An aspartate on a strand of the target, the Bacillota UPF0102 protein SAMN05216340_11712, places a negative charge at one end of a site made largely of nonpolar and amide side chains. The binder is a 93-residue helical minibinder.

Target sequence: MKNMGLWGENKAVEFLKAKNYTILARNYHSRFGEIDIIARKQNTIIFVEVKTRKNTAFGFPAEFVDYQKQQKIMKTAQLYINDNFNAEFDYRFDIIEVFHYDDNKVKFNHLKGAFEL

Starting binder sequence: MKEKMKRLAKEVEKNIKKVRDAIEEIKRKGSNEELRNILELKLLFLFLLHLVFVKLSKVLFDAGQASEEDYKIYKKAVREFNKVYKEAKEMLA

A model of the two together, with the target as the first chain:
């Protein structure tokens, strides 16, 4: 149905706000794809991909690189930068992994600077 | 802002090399889906760097803050980007 993705995005937003990020946009769409969260901290604009994970007790065998998703994110970021360019800002791509455990505990892994501009 | 432009020029140059290396890998091994995906991702990142670099450079030029040396750096970077971008697009066609 829904909603591990939406749940994970909501948790990532709360996490970012608690760390003093400003949320500029959620589900920023373009004809190429979308970006889950666009945030700002100081003079850095951050494009964030949220990955929701559950039942991580078994671990995954290898990390999968989703080239198509990354390509869509970068194309969408291009349009955002074209429309919102500010010479005072740096731009950064982050990944936030949101882990959901059986007892409703939530943990985060914030991978800062997967790509930096 | 001048130092940021120079930093970005170096990052563009570095990533042009990465794209060229990806092109040469395809020439050496033959094209396949993974190598094409890698080339396309590297090209998209390079394009994003170039976009930010060009936009920042125009701010410097419009503000009158660019020296003749800065303009030469800009022209070289744009020329090299255009060359590798064309080659990469032909490879991906």
């Amino acid at each position: 149905m829904k909603n591990m993705g939406l749940w994970g995005e909501n948790k990532a937003v709360e996490f970012l706000k608690a760390k003093n990020y400003t949320i500029l946009a959620r589900n920023y769409h373009s004809r190429f794809g979308e970006i889950d969260i666009i945030a700002r901290k100081q003079n850095t604009i951050i494009f964030v991909e949220v990955k929701t994970r559950k039942n991580t007790a078994f671990g995954f065998p290898a990390e999968f690189v989703d080239y198509q998703k990354q390509q869509k994110i970068m194309k969408t970021a291009q349009l955002y930068i074209n429309d919102n360019f500010n010479a005072e800002f740096d731009y950064r791509f982050d990944i936030i992994e949101v882990f959901h455990y059986d007892d409703n505990k939530v943990k985060f892994n914030h991978l800062k600077g997967a790509f930096e501009l | 802002m001048k130092e940021k432009m120079k930093r970005l020029a170096k990052e563009v140059e570095k990533n042009i090399k990465k794209v060229r290396d990806a092109i040469e890998e395809i020439k050496r091994k033959g094209s396949n889906e993974e190598l094409r995906n890698i080339l396309e991702l590297k090209l998209l990142f390079l394009f994003l760097l170039h976009l930010v670099f060009v936009k920042l450079s125009k701010v410097l030029f419009d503000a009158g803050q660019a020296s003749e040396e800065d303009y030469k750096i800009y022209k070289k970077a744009v020329r090299e980007f255009n060359k590798v971008y064309k080659e990469a697009k032909e490879m991906l066609a």

That aspartate, D90, faces K4 and R7 on the binder's first helix. The binder's second helix follows the target helix from Y67 to N82 and reaches nearby strand and loop residues. All structures and binding outcomes here are computational estimates, and none has been measured.

Step 1 substitutes K to Q at position 4 of the binder, and predicted affinity falls sharply relative to the start. The lysine forms a salt bridge with target D90 and hydrogen bonds to the backbone of A87 and F89. With glutamine, no reliable bound arrangement emerges, plausibly because the charge pairing is gone. K4 stays.

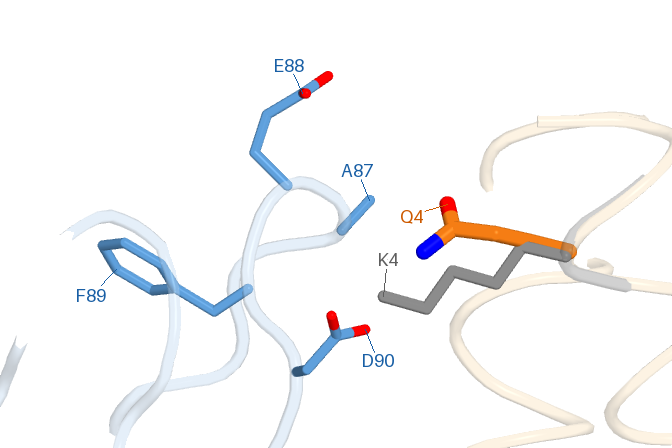
K to Q at position 4, overlaid on the earlier pose, with the old side chain gray, the new one orange and target A87, E88, F89 and D90 blue. The close-ups each come from a single predicted structure, whose polar contacts are dashed; the description keeps to bonds found in a majority of the models.

In step 2, the binder bearing F to Y at position 45 is predicted to engage the target more tightly than the start does. This second-helix ring keeps target M74 and exchanges F115 and L117 for F93 and E116. Binder K42 gains a hydrogen bond to the L117 backbone, and the backbone of binder L44 gains one to Q78, while L49 and L51 lose contact with target L117 and N82, respectively. The more polar ring may help by reseating the helix, and Y45 is carried forward.

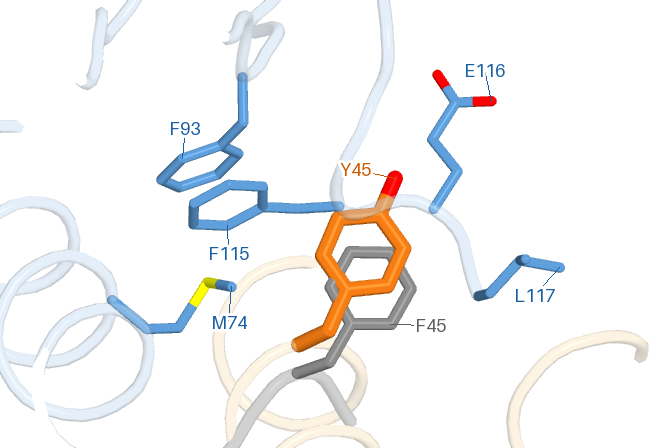
F to Y at position 45, with target M74, F93, F115, E116 and L117.

Under step 3, F to E at position 47, interaction is expected to be favored over the best design so far. On the second helix, phenylalanine simply rests against target Q78, whereas glutamate hydrogen bonds to it, a likely better match for an amide. E47 is kept.

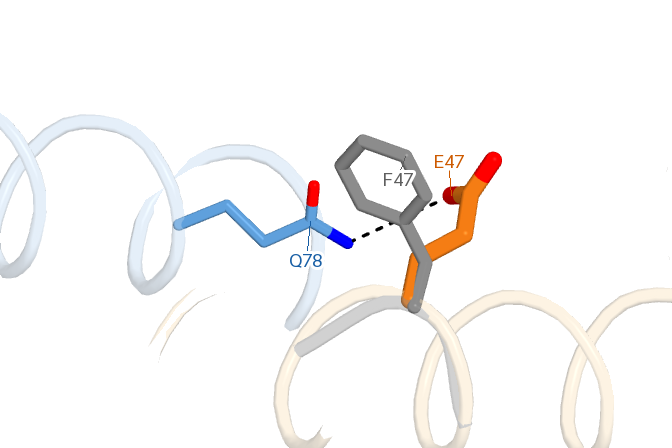
F to E at position 47, with target Q78.

Following step 4, K to W at position 55 and L to M at position 56, the modelled complex shows severely impaired binding. Tryptophan retains the hydrogen bond to target N82 and the contact with F85, and methionine still meets A87. Packing against N82 and the bond from binder E47 to Q78 are lost. Neither second-helix substitution can be blamed alone, and both are dropped.

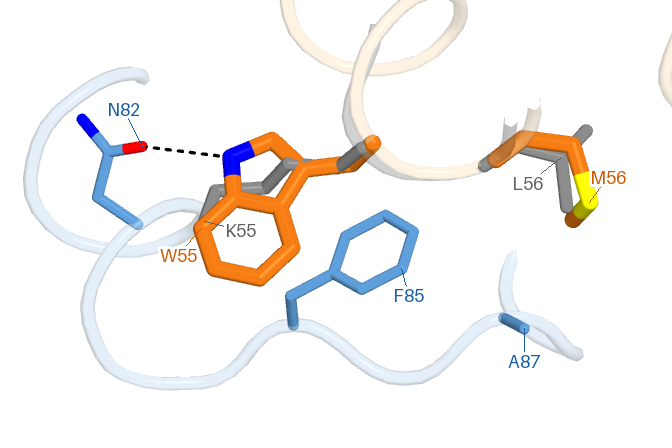
K to W at position 55 and L to M at position 56, with target N82, F85 and A87.

Per the model, step 5, E to Q at position 47, probably leaves recognition of the target intact. Glutamine only grazes target Q78, suggesting that neither the charge nor the hydrogen bond is essential, and that step 3 may owe more to removing phenylalanine. E47 remains.

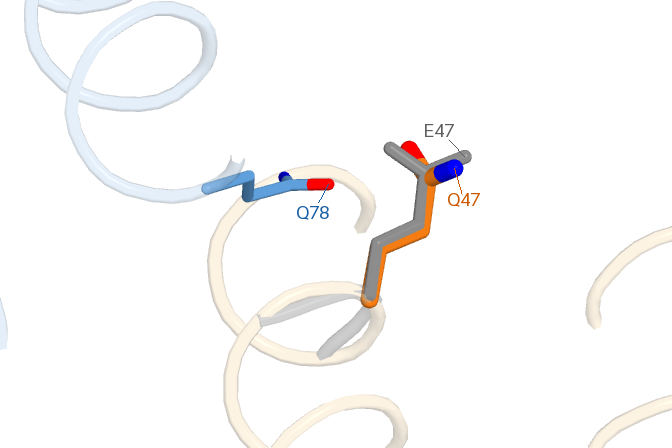
E to Q at position 47, with target Q78.

Step 6 sets N to T at position 37 against the best design so far, and predicted binding is about the same. Both small polar residues, early in the second helix, touch target Y67. Binder E40 gains a hydrogen bond to Q71, perhaps offsetting the contacts that I38 and K42 lose with target Y67 and L117. N37 is retained.

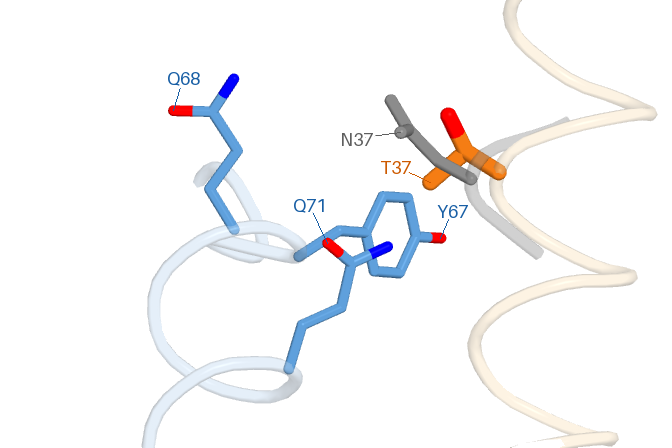
N to T at position 37, with target Y67, Q68 and Q71.

Step 7 substitutes N to Y at position 37, and predicted affinity decreases. Tyrosine keeps target Y67 and adds a hydrogen bond to Q68, but binder Y45 loses target F93. The larger ring may shift the helix, and it is not adopted.

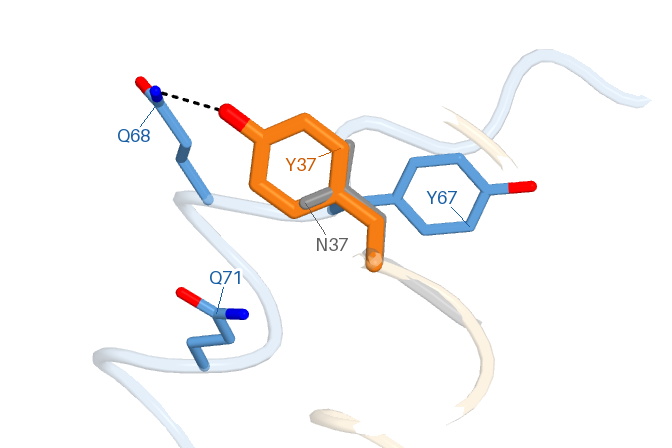
N to Y at position 37, with target Y67, Q68 and Q71.

In step 8, the binder bearing I to W at position 38 and V to Y at position 52 is predicted to engage the target far less tightly. Position 38 still meets target Y67. Tyrosine keeps Y91 but leaves I81 for F85, hydrogen bonding to D90 and the F89 backbone, while binder E47 loses its bond to Q78. Added bulk on the second helix may be responsible, though neither substitution is isolated. Both are discarded.

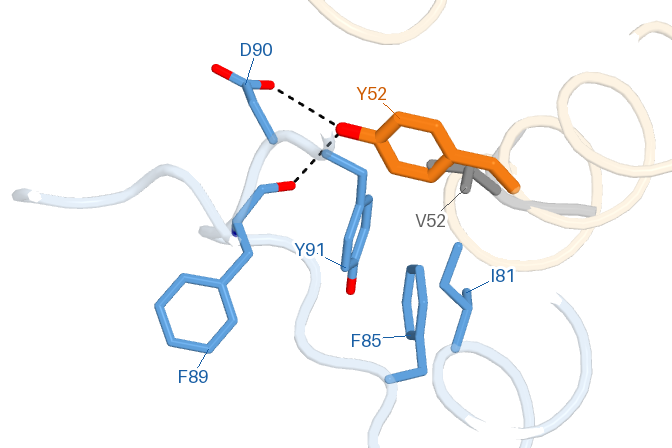
V to Y at position 52, with target I81, F85, F89, D90 and Y91.

Under step 9, K to E at position 17 and E to Q at position 47, interaction is expected to be essentially unaffected. Position 17, on the first helix, makes no lasting target contact with either charge, and Q47 again only brushes target Q78. Binder Y45 loses F93 here too, so that loss alone is unlikely to explain step 7. Neither substitution is kept.

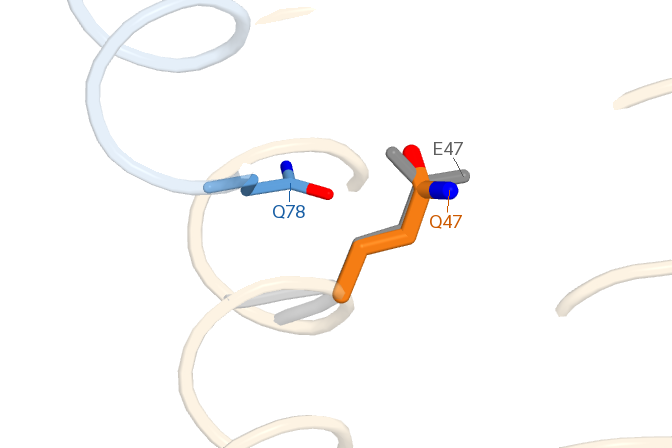
E to Q at position 47, with target Q78.

Following step 10, V to E at position 52, the modelled complex shows greatly impaired binding. Valine lies against target I81 and Y91. Glutamate loses I81 and brings a negative charge close to D90, so repulsion and poorer nonpolar packing are likely causes. V52 stays.

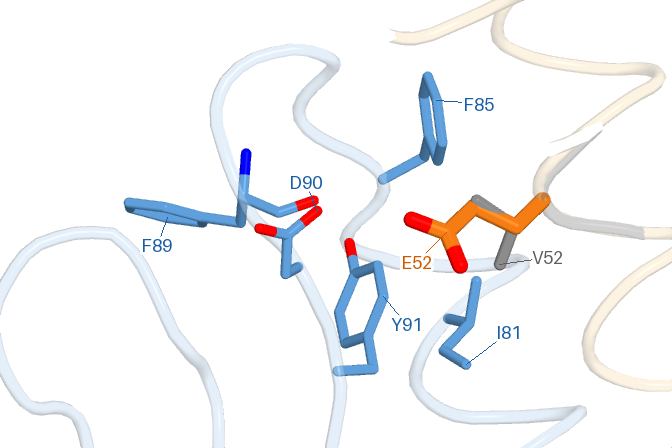
V to E at position 52, with target I81, D90 and Y91.

Per the model, step 11, K to I at position 4 and E to S at position 47, probably impairs recognition severely. The binder can no longer be placed with confidence. Isoleucine cannot reproduce lysine's bonds to target D90 and the adjacent backbone, which fits step 1, although serine may also contribute. Both are dropped.

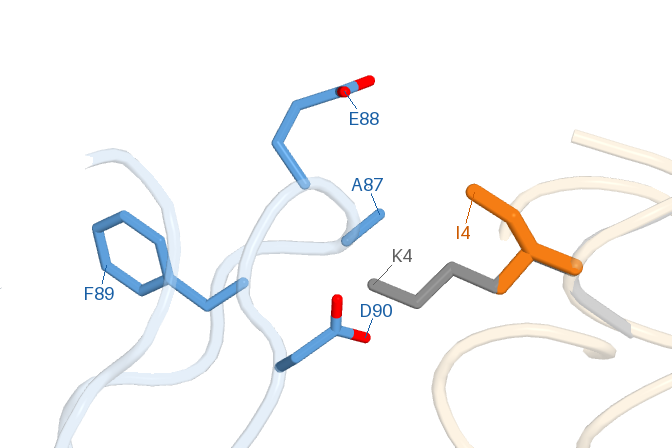
K to I at position 4, overlaid on the earlier pose, with target A87, E88, F89 and D90.

Step 12 compares L to R at position 48 with the best design so far, and predicted binding is far inferior. Leucine, midway along the second helix, sits against target Q78, I81 and F93. Arginine yields no dependable complex, presumably because this largely nonpolar patch cannot accommodate a long, charged side chain. It is not adopted.

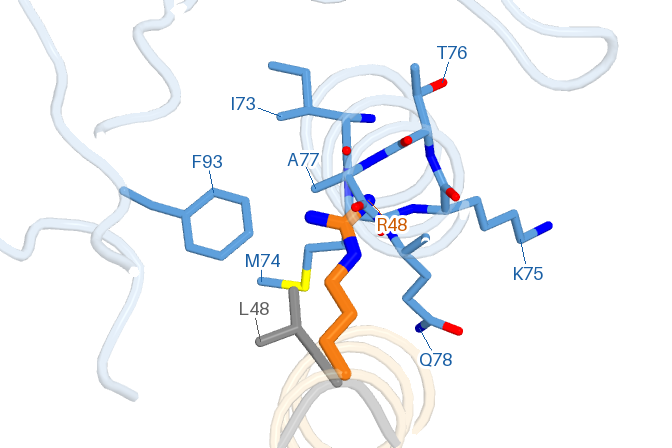
L to R at position 48, overlaid on the earlier pose, with target M74, A77, Q78 and F93.

Step 13 substitutes L to N at position 51, and predicted affinity roughly matches the best design so far. This second-helix position trades packing against target Q78 and I81 for a hydrogen bond to N82. The new bond may compensate for the Q78 contacts also lost by binder L44, E47 and L48. L51 remains.

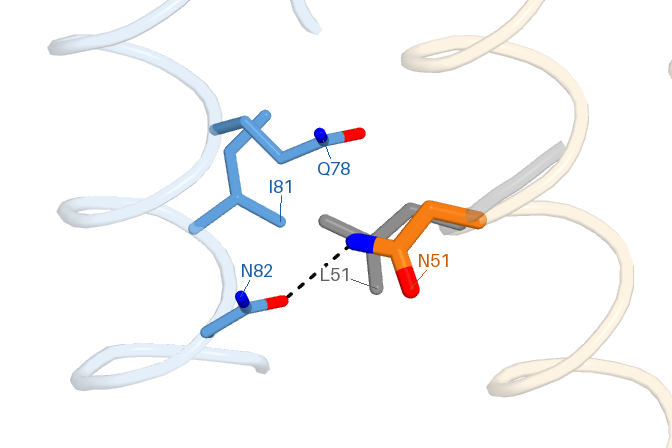
L to N at position 51, with target Q78, I81 and N82.

In step 14, the binder bearing L to F at position 44 is predicted to hold the target much less tightly. Both residues contact target Q71, M74 and K75, but the hydrogen bonds to Q78 from this position's backbone and from E47 disappear, as does the contact of Y45 with F93. Similar losses are tolerated in other steps, so the contacts do not explain a drop this large. L44 stays.

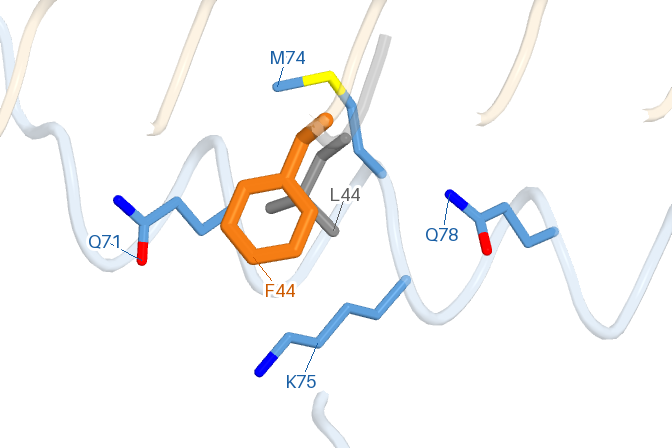
L to F at position 44, with target Q71, M74, K75 and Q78.

Under step 15, K to W at position 4, interaction is expected to be strongly disfavored. Tryptophan leans against target D90 without lysine's salt bridge or backbone hydrogen bonds, and binder R7 loses its own salt bridge to D90. Bulk apparently cannot replace charge here, and K4 is retained.

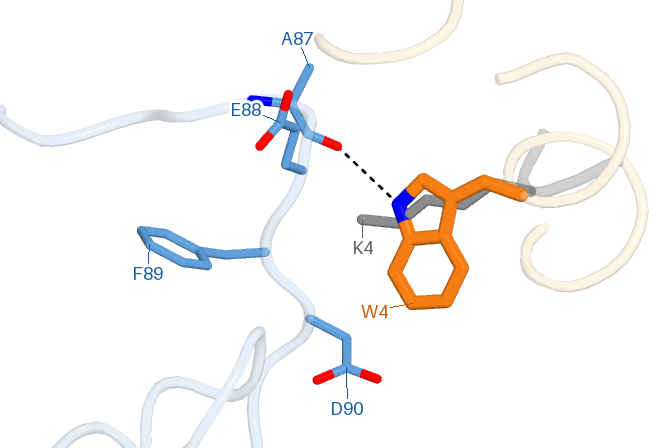
K to W at position 4, with target A87, E88, F89 and D90.

Following step 16, L to I at position 48 and K to R at position 55, the modelled complex shows improved binding. Isoleucine keeps target Q78 and F93 and exchanges I81 for M74. Arginine preserves the F85 contact and the bond to N82, adding another to the N82 backbone. Binder E40 gains a hydrogen bond to Q71, while L44 and E47 lose theirs to Q78. Either substitution may refine the fit while conserving its position's chemistry, and both are carried forward.

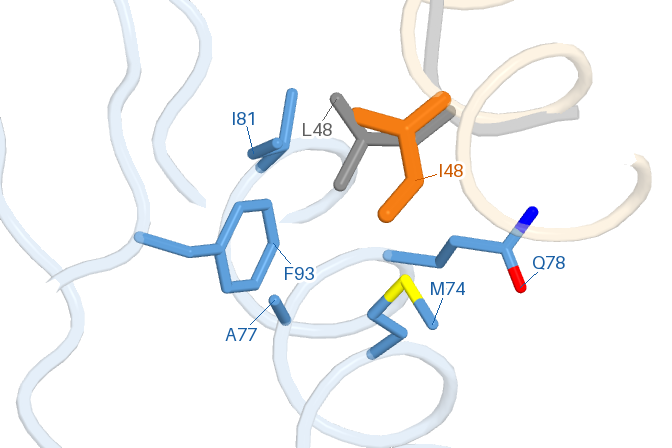
L to I at position 48, with target M74, A77, Q78, I81 and F93.

The best design overall carries Y45, E47, I48 and R55. It is predicted to bind far better than the start, with a confidently modelled interface.

Final binder sequence: MKEKMKRLAKEVEKNIKKVRDAIEEIKRKGSNEELRNILELKLLYLEILHLVFVRLSKVLFDAGQASEEDYKIYKKAVREFNKVYKEAKEMLA

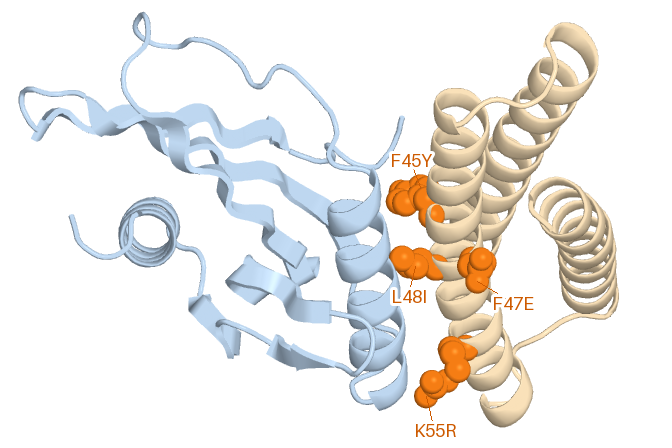
The final complex, with the target pale blue, the binder pale orange and side chains that differ from the start as orange spheres.

The predictions favor a binder with lysine at position 4, joining R7 at target D90 and bonding to the neighboring backbone. Along the second helix they favor moderately sized aliphatic residues at positions 44, 48 and 52, facing target M74, I81, Y91 and F93, and tyrosine at 45. Glutamate or glutamine suits position 47, and arginine at 55, tested only with isoleucine at 48, suits target N82. Threonine at 37 and asparagine at 51 are tolerated.

The predictions argue against uncharged replacements at position 4, arginine at 48, glutamate at 52 and aromatic rings at 37 or 44. The paired substitutions that bring large rings to positions 38 and 52, or to 55, also fare poorly, even where they add hydrogen bonds.